The target is the Obg domain of the GTPase Obg from Streptococcus pneumoniae.

Target sequence: MFLDTAKIKVKAGNGGDGMVAFRREKYVPNGGPWGGDGGRGGNVVFVVDEGLRTLMDFRYNRHFKADSGEKGMTKGMHGRGAEDLRVRVPQGTTVRDAETGKVLTDLIEHGQEFIVAHGGRGGRGNIRFATPKNPAPEISENGEPGQERELQLELKIL

Starting minibinder: DLSIEEKQKIIKIIAKEFVKIKKKYKKNPKKYKQEYEDLRDILYNLDYKYFGNTDFVDELLKQ

Predicted starting complex, target first:
């Protein structure tokens, strides 16, 4: 039995920062909070494709980075979430965390999908932090970083 | 075959445990890193398996 292998690096997208913004309204000099949340970062998702037979493409393309979410906006509008980065892998691929040696999944069925790196959560805008003591806060939350990991891909070849 | 409500309830239960582990991880990262990462992977992949995205978990954890 021969084992086809590849080592790759995946980086999910960061969440976008939340926004600090203030509503301008008639008869309200300072207005209430109006900053929206940042969008989520994109996941890195493996998708099984039965038409792929080797890991050869992963010997040449070893870095996969999903897009980050956009910053929050005014009017309580959320920043745009990033699309997931979908990476096709051969049927029968075992995915192992290269740092720990742990098997994350076995990708067996055509069309099976698995998140190998989770995108960061979007940060909360200042609209989320209003309290009776501070009804128009000047604070927001930063987006969370996306997951970054190194993967060992393994495919048995007869 | 699980209903939508049953799927959401399962995710909520796991998310409650994830929040607890996340707090422990923030206080002592070296001790809880593996448990935190394992539970995060389980939680988000289950959401993705059930609903095709991770929006439900993302909204739960914002609260």
């Amino acid at each position: 039995m021969f084992l086809d292998t590849a080592k790759i690096k995946v980086k999910a997208g960061n969440g976008g920062d939340g926004m600090v913004a203030f509503r301008r309204e008639k008869y309200v000099p300072n207005g209430g909070p109006w900053g929206g949340d940042g969008g989520r970062g994109g996941n890195v998702v493996f998708v099984v494709d039965e038409g792929l037979r080797t890991l050869m493409d992963f010997r040449y393309n070893r870095h996969f980075k999903a897009d980050s979410g956009e910053k929050g906006m005014t009017k309580g509008m959320h920043g745009r979430g990033a699309e997931d980065l979908r990476v096709r892998v051969p049927q029968g691929t075992t995915v192992r965390d290269a740092e720990t040696g742990k098997v994350l999944t076995d990708l067996i069925e055509h069309g099976q999908e698995f998140i190998v790196a989770h995108g960061g959560r979007g940060g909360r805008g200042n609209i989320r932090f209003a309290t009776p003591k501070n009804p128009a806060p000047e604070i927001s939350e930063n987006g969370e970083p996306g997951q970054e990991r190194e993967l060992q891909l393994e495919l048995k070849i007869l | 075959d699980l209903s939508i409500e049953e799927k959401q309830k399962i995710i909520k239960i796991i998310a409650k445990e994830f929040v607890k582990i996340k707090k422990k991880y923030k206080k002592n990262p070296k001790k809880y890193k593996q448990e935190y990462e394992d539970l995060r992977d389980i939680l988000y992949n289950l959401d993705y398996k059930y609903f095709g995205n991770t929006d439900f978990v993302d909204e739960l954890l914002k609260q």

All structures and binding effects described here come from computer prediction, with no laboratory measurement behind them.

In round 1, how does Y44E+Y48E, in the binder's second helix, compare with the starting design, the first incumbent?

Prediction: Computed binding goes down sharply. Y44 rests against target H118, while Y48 lies on target V45, E113 and I115 and hydrogen bonds to R86 and E113. With glutamates, no reliable pose emerges. Lost ring packing and repulsion from E113 are plausible causes, but the two changes cannot be separated.

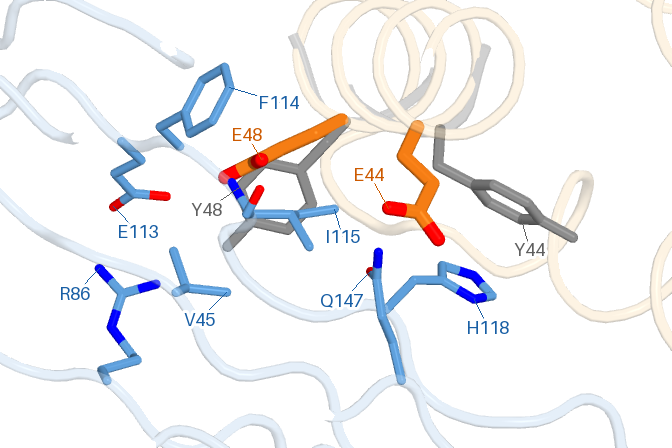
Y44E+Y48E overlaid on the incumbent's pose near target V45, R86, E113, I115 and H118, with old side chains gray, new ones orange and target residues blue. Dashes in these pictures mark polar contacts in a single prediction; the text follows the consensus of the predictions, so the two can differ.

What does N45M, also in the second helix, do in round 2?

Prediction: It sends computed binding far down. N45 fits against target F114 and I115 and hydrogen bonds to the I115 backbone. Methionine has no amide to make that bond, which may be why the binder cannot be placed with confidence.

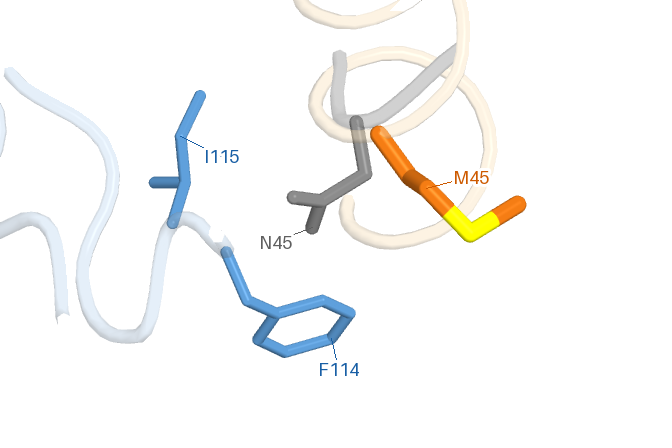
N45M overlaid on the incumbent's pose, beside target F114 and I115.

Round 3 tries N45Y+K62W, in the second and third helices. What follows?

Prediction: Computed binding goes down steeply, and the pose is uncertain. Binder K62 gives up a salt bridge with target D37, though also its unfavorable closeness to R128. Tyrosine may be too bulky for the place N45 occupies, but neither change is tested alone.

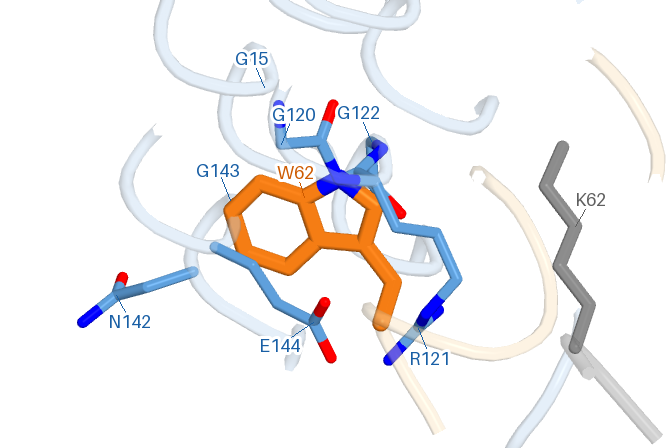
K62W overlaid on the incumbent's pose, near target R121, G122 and E144.

How does D41N, in the second helix, fare in round 4?

Prediction: Computed binding stays about level. The salt bridge to target R149 gives way to a hydrogen bond with Q147. Binder E37 gains a hydrogen bond to target H118, and binder R40 replaces K22 as the partner of target E144. These gains may offset the losses. The incumbent stays.

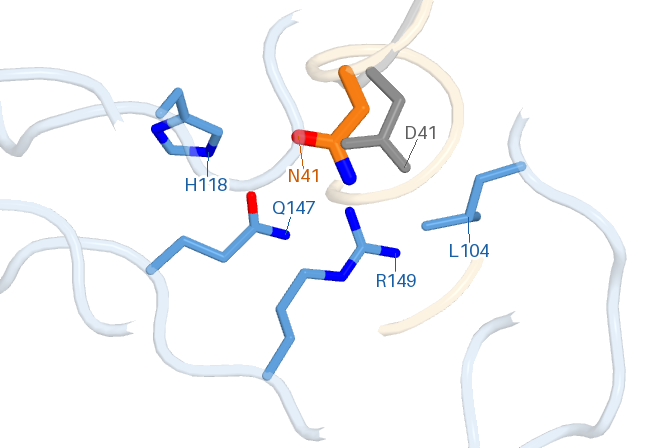
D41N with target H118, Q147 and R149.

What comes of Y44N in round 5?

Prediction: There is little movement in computed binding. Asparagine still packs against target H118, so a ring seems unnecessary here. Binder E37 and T54 gain hydrogen bonds to target Q147 and N43, respectively, but the change is not kept.

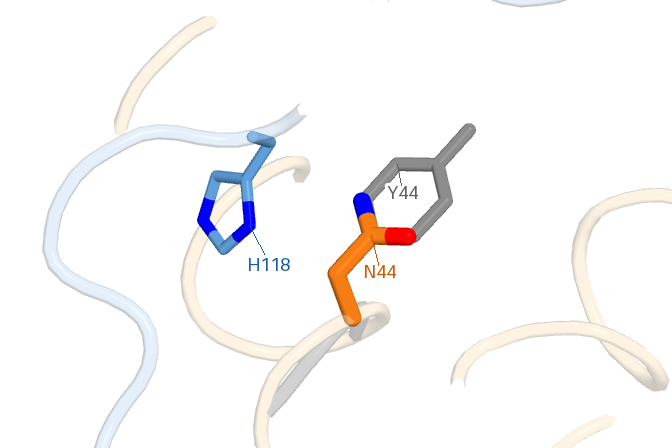
Y44N beside target H118.

And Y44L, in round 6?

Prediction: Down goes computed binding. The tyrosine's contact with target H118 has no dependable replacement, as the pose is unresolved. The contacts do not explain why leucine fares worse than the similarly sized asparagine.

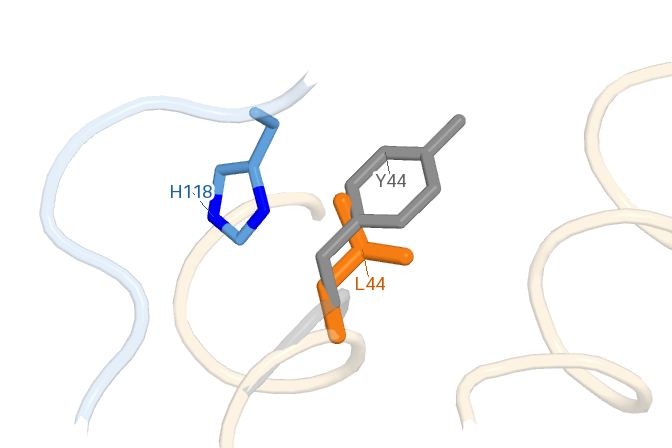
Y44L beside target H118.

Round 7 makes R40F+D41E in the binder's second helix. What is the effect?

Prediction: Computed binding goes down. Binder R40 has no stable target contact in the incumbent, while D41 pairs with target R149. Glutamate keeps the charge but lengthens the reach, and phenylalanine trades a charge for a nonpolar ring. Without a trustworthy pose, either could be responsible.

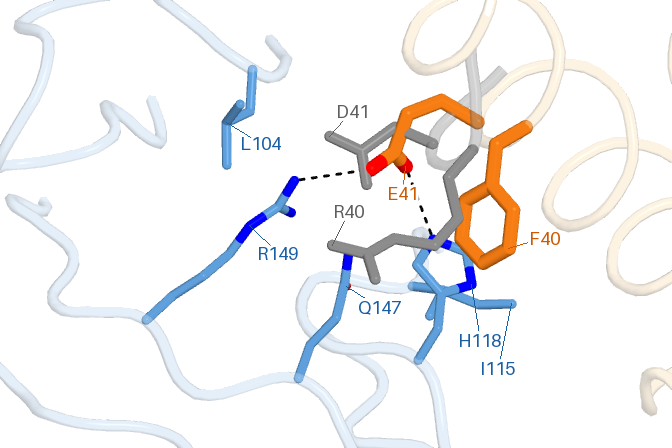
R40F+D41E near target I115, H118, Q147 and R149.

What about D38K+Y48I, both in the second helix, in round 8?

Prediction: The pair drives computed binding far down and leaves no convincing pose. Binder D38 forms a salt bridge with target K102, which lysine would probably repel. Isoleucine cannot reproduce Y48's hydrogen bonds to target R86 and E113. Each could contribute.

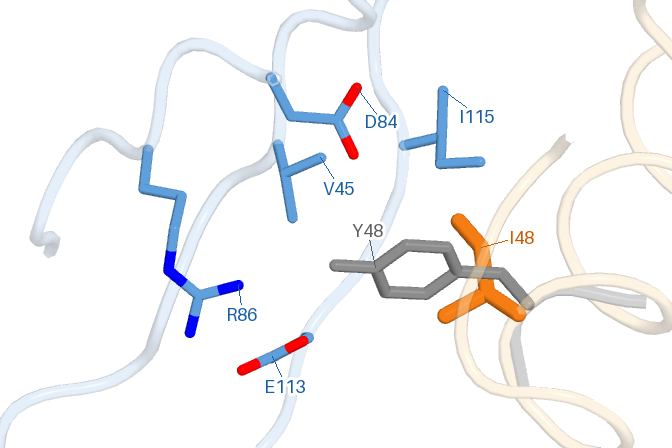
Y48I overlaid on the incumbent's pose, near target V45, R86, E113 and I115.

Where does N45Q leave the design in round 9?

Prediction: Computed binding goes down heavily, with the binder's placement in doubt. Glutamine keeps the amide but adds a carbon, suggesting that the bond to the target's I115 backbone depends on reach as well as chemistry.

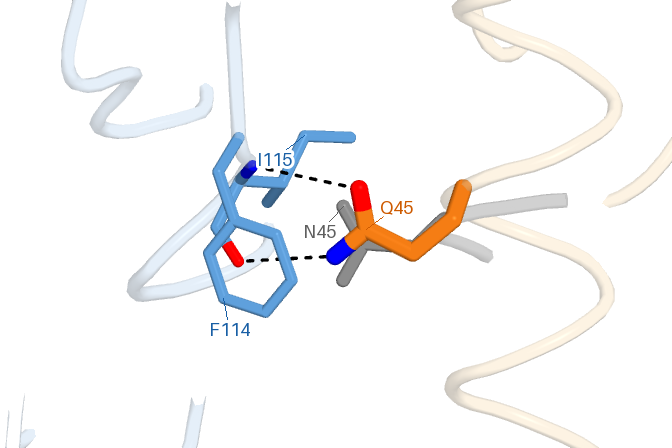
N45Q beside target F114 and I115.

In round 10, what results from N45H+E59D, in the second and third helices?

Prediction: Computed binding goes a long way down, and no pose is credible. Binder E59 has no lasting target contact. Histidine can hydrogen bond, but its ring may fit poorly against target F114 and I115. Earlier results make position 45 the likelier cause, without proving it.

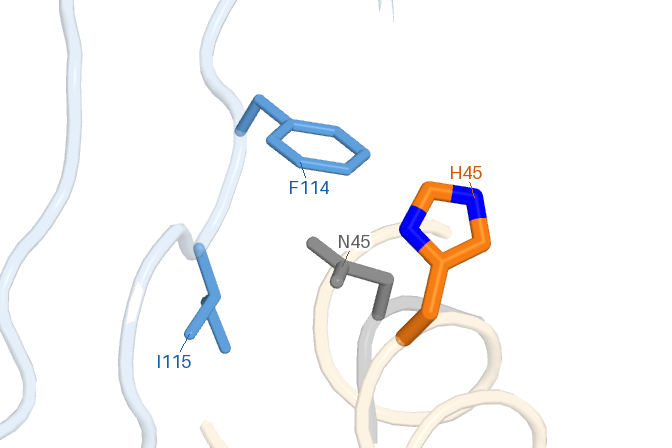
N45H beside target F114 and I115.

How does Q34G+Y44F, in the second helix, perform in round 11?

Prediction: Computed binding holds roughly steady, so the incumbent remains. Binder Q34 only grazes target T100 and K102, and glycine loses that touch. Phenylalanine still rests on target H118, suggesting that the tyrosine hydroxyl is dispensable in this design.

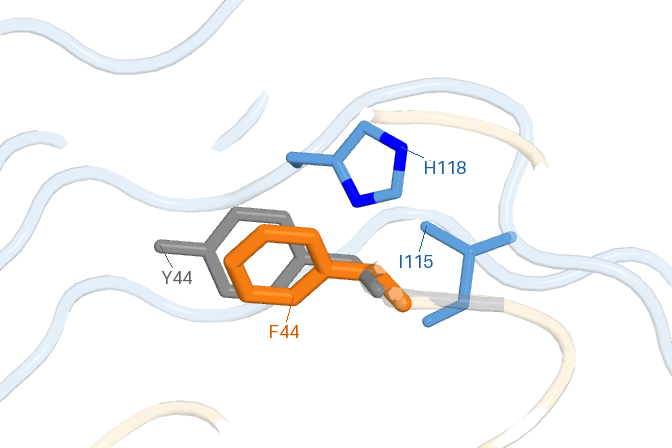
Y44F near target I115 and H118.

What happens with K62L in round 12?

Prediction: Computed binding is essentially unchanged. Leucine merely brushes target R121, shedding both the attraction to target D37 and the repulsion from R128, which may cancel. The bridge from binder K22 to target E144 and the hydrogen bond from binder Y48 to target R86 also disappear. The change is set aside.

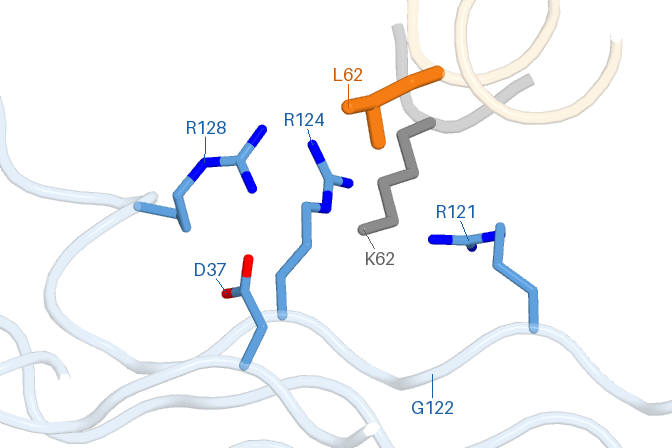
K62L near target D37, R121, R124 and R128.

Round 13 places K22E in the first helix. Which way does it go?

Prediction: Computed binding goes up. Position 22 swaps a salt bridge with target E144 for one with R121. Binder D58 gains a bridge to target R40, and binder E37 a hydrogen bond to target Q147. These apparently outweigh the like charges now facing each other: binder E22 with target E144, and binder K26 with target R121. This becomes the incumbent.

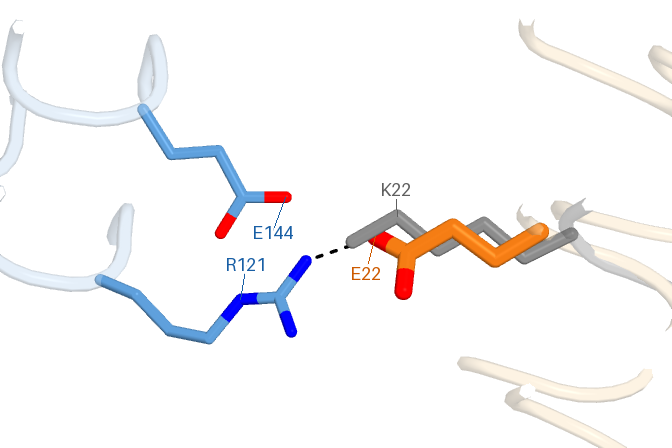
K22E with target R121 and E144.

What does round 14 bring with T54V+K62D, in a binder loop and the third helix?

Prediction: Computed binding goes up greatly. T54 only skims target R40, N43 and I115, whereas valine packs against that arginine. Where K62 faced the like charge of target R128, aspartate bridges to both R124 and R128, with a backbone hydrogen bond to R124 too. Binder Y44 gains a hydrogen bond to target R40, while binder L61 loses its packing on target R121. Matching charges probably helps, though the changes share the credit. Both join the incumbent.

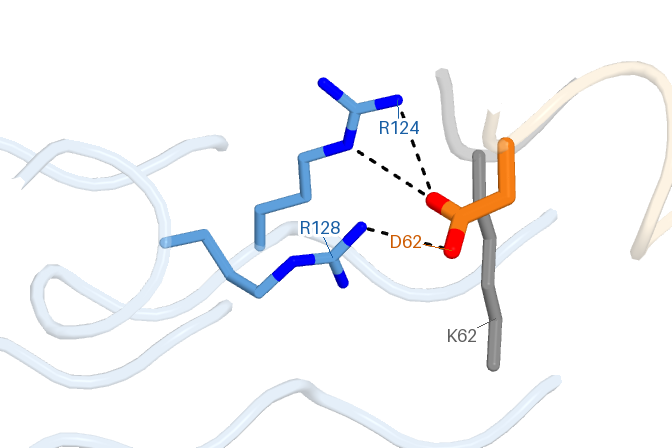
K62D with target R124 and R128.

How does D62R compare in round 15?

Prediction: It takes computed binding down. Arginine bridges to target D37 and packs on R128, but sets positive charge beside R128 and forfeits aspartate's bonds. Binder Y44 and D58 lose their bonds to target R40, although L61 regains its packing. This lone change supports a preference for negative charge at 62.

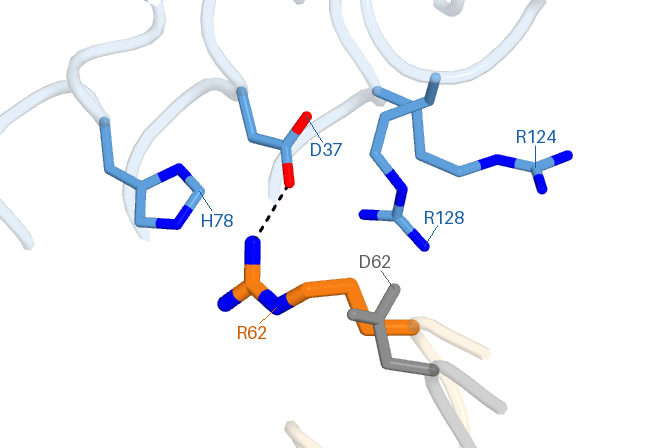
D62R near target D37, R124 and R128.

What is the effect of L43V+L61V, in the second and third helices, in round 16?

Prediction: Up goes computed binding. Neither residue at binder position 43 holds a target contact. L61 lightly touches target R121 and R124, whereas V61 packs against R121, as binder D58 now does. Binder E37 loses its bond to target Q147. A closer fit is plausible, though L43V may contribute indirectly. Both changes are carried forward.

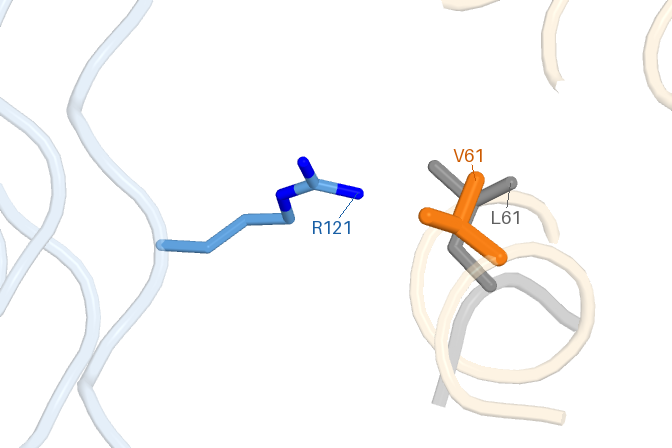
L61V beside target R121.

In round 17, what does E37P+D62L, in the second and third helices, produce?

Prediction: Computed binding goes down markedly. Leucine only grazes target R124, R128 and nearby residues, losing aspartate's bonds. Binder E37 has just a faint contact with target Q147 to lose, but proline may distort the helix. Among other shifts, binder Y44 loses its bond to target R40, and binder R40 pairs with target E144 while nearing the like charge of R121. Either change could matter.

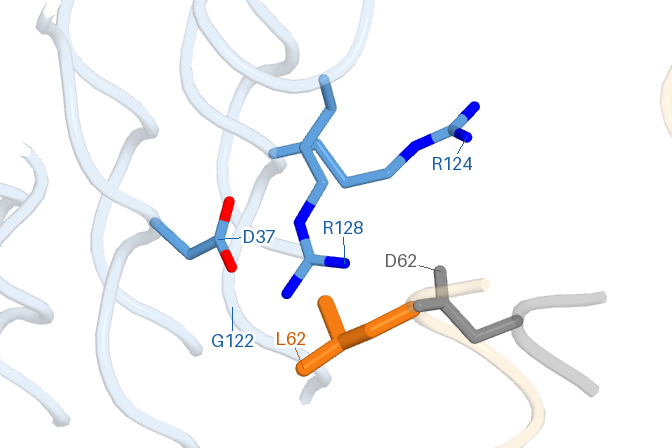
D62L near target D37, R124 and R128.

How does V54Y+D58Q, in the loop and third helix, fare in round 18?

Prediction: Computed binding goes far down, with no dependable pose. V54 packs on target R40, while D58 bridges to that arginine and rests on R121. Tyrosine may crowd the spot, and glutamine lacks the charge for a salt bridge, but their effects are not separated.

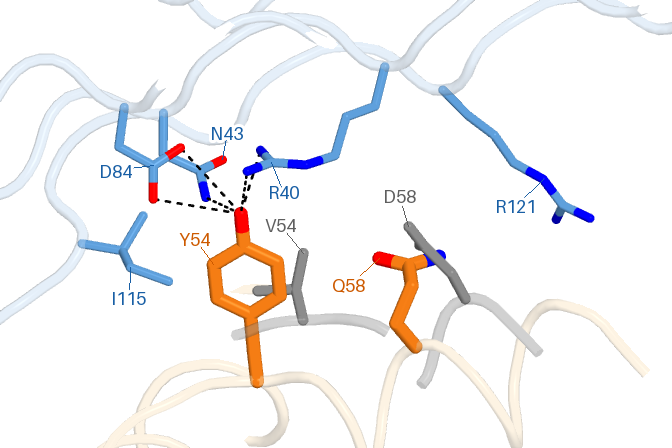
V54Y+D58Q near target R40, N43, I115 and R121.

The best design overall comes from round 16 and carries K22E+L43V+T54V+L61V+K62D. Its modelled interface is confident, and its computed binding is far above the start.

Final sequence: DLSIEEKQKIIKIIAKEFVKIEKKYKKNPKKYKQEYEDLRDIVYNLDYKYFGNVDFVDELVDQ

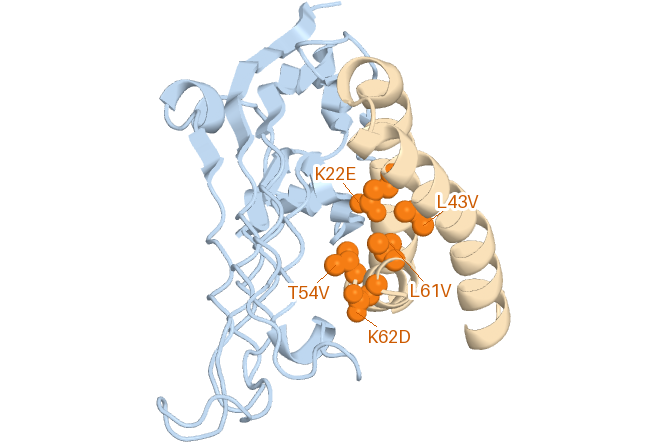
The final complex, with the target pale blue, the binder pale orange and side chains that differ from the start as orange spheres.

The predictions favor anchoring the binder's second helix on the target strand holding E113, F114 and I115. Binder position 45 wants asparagine, whose short amide reaches the I115 backbone. Tyrosine at 48 offers both packing and hydrogen bonds, though it is only replaced in paired changes. Binder D38 and D41 complement target K102 and R149, with asparagine tolerated at 41. In the starting design, position 44 accepts tyrosine, phenylalanine or asparagine against target H118.

The predicted gains center on the target's arginines: binder E22 pairs with R121, D58 with R40, and D62 with R124 and R128, while compact valines at binder 54 and 61 pack on target R40 and R121. The predictions argue against larger residues at 45, leucine at 44 and positive charge at 62. Less certainly, they discourage losing Y48, lysine at 38, proline at 37, and bulk at 54 combined with loss of the charge at 58.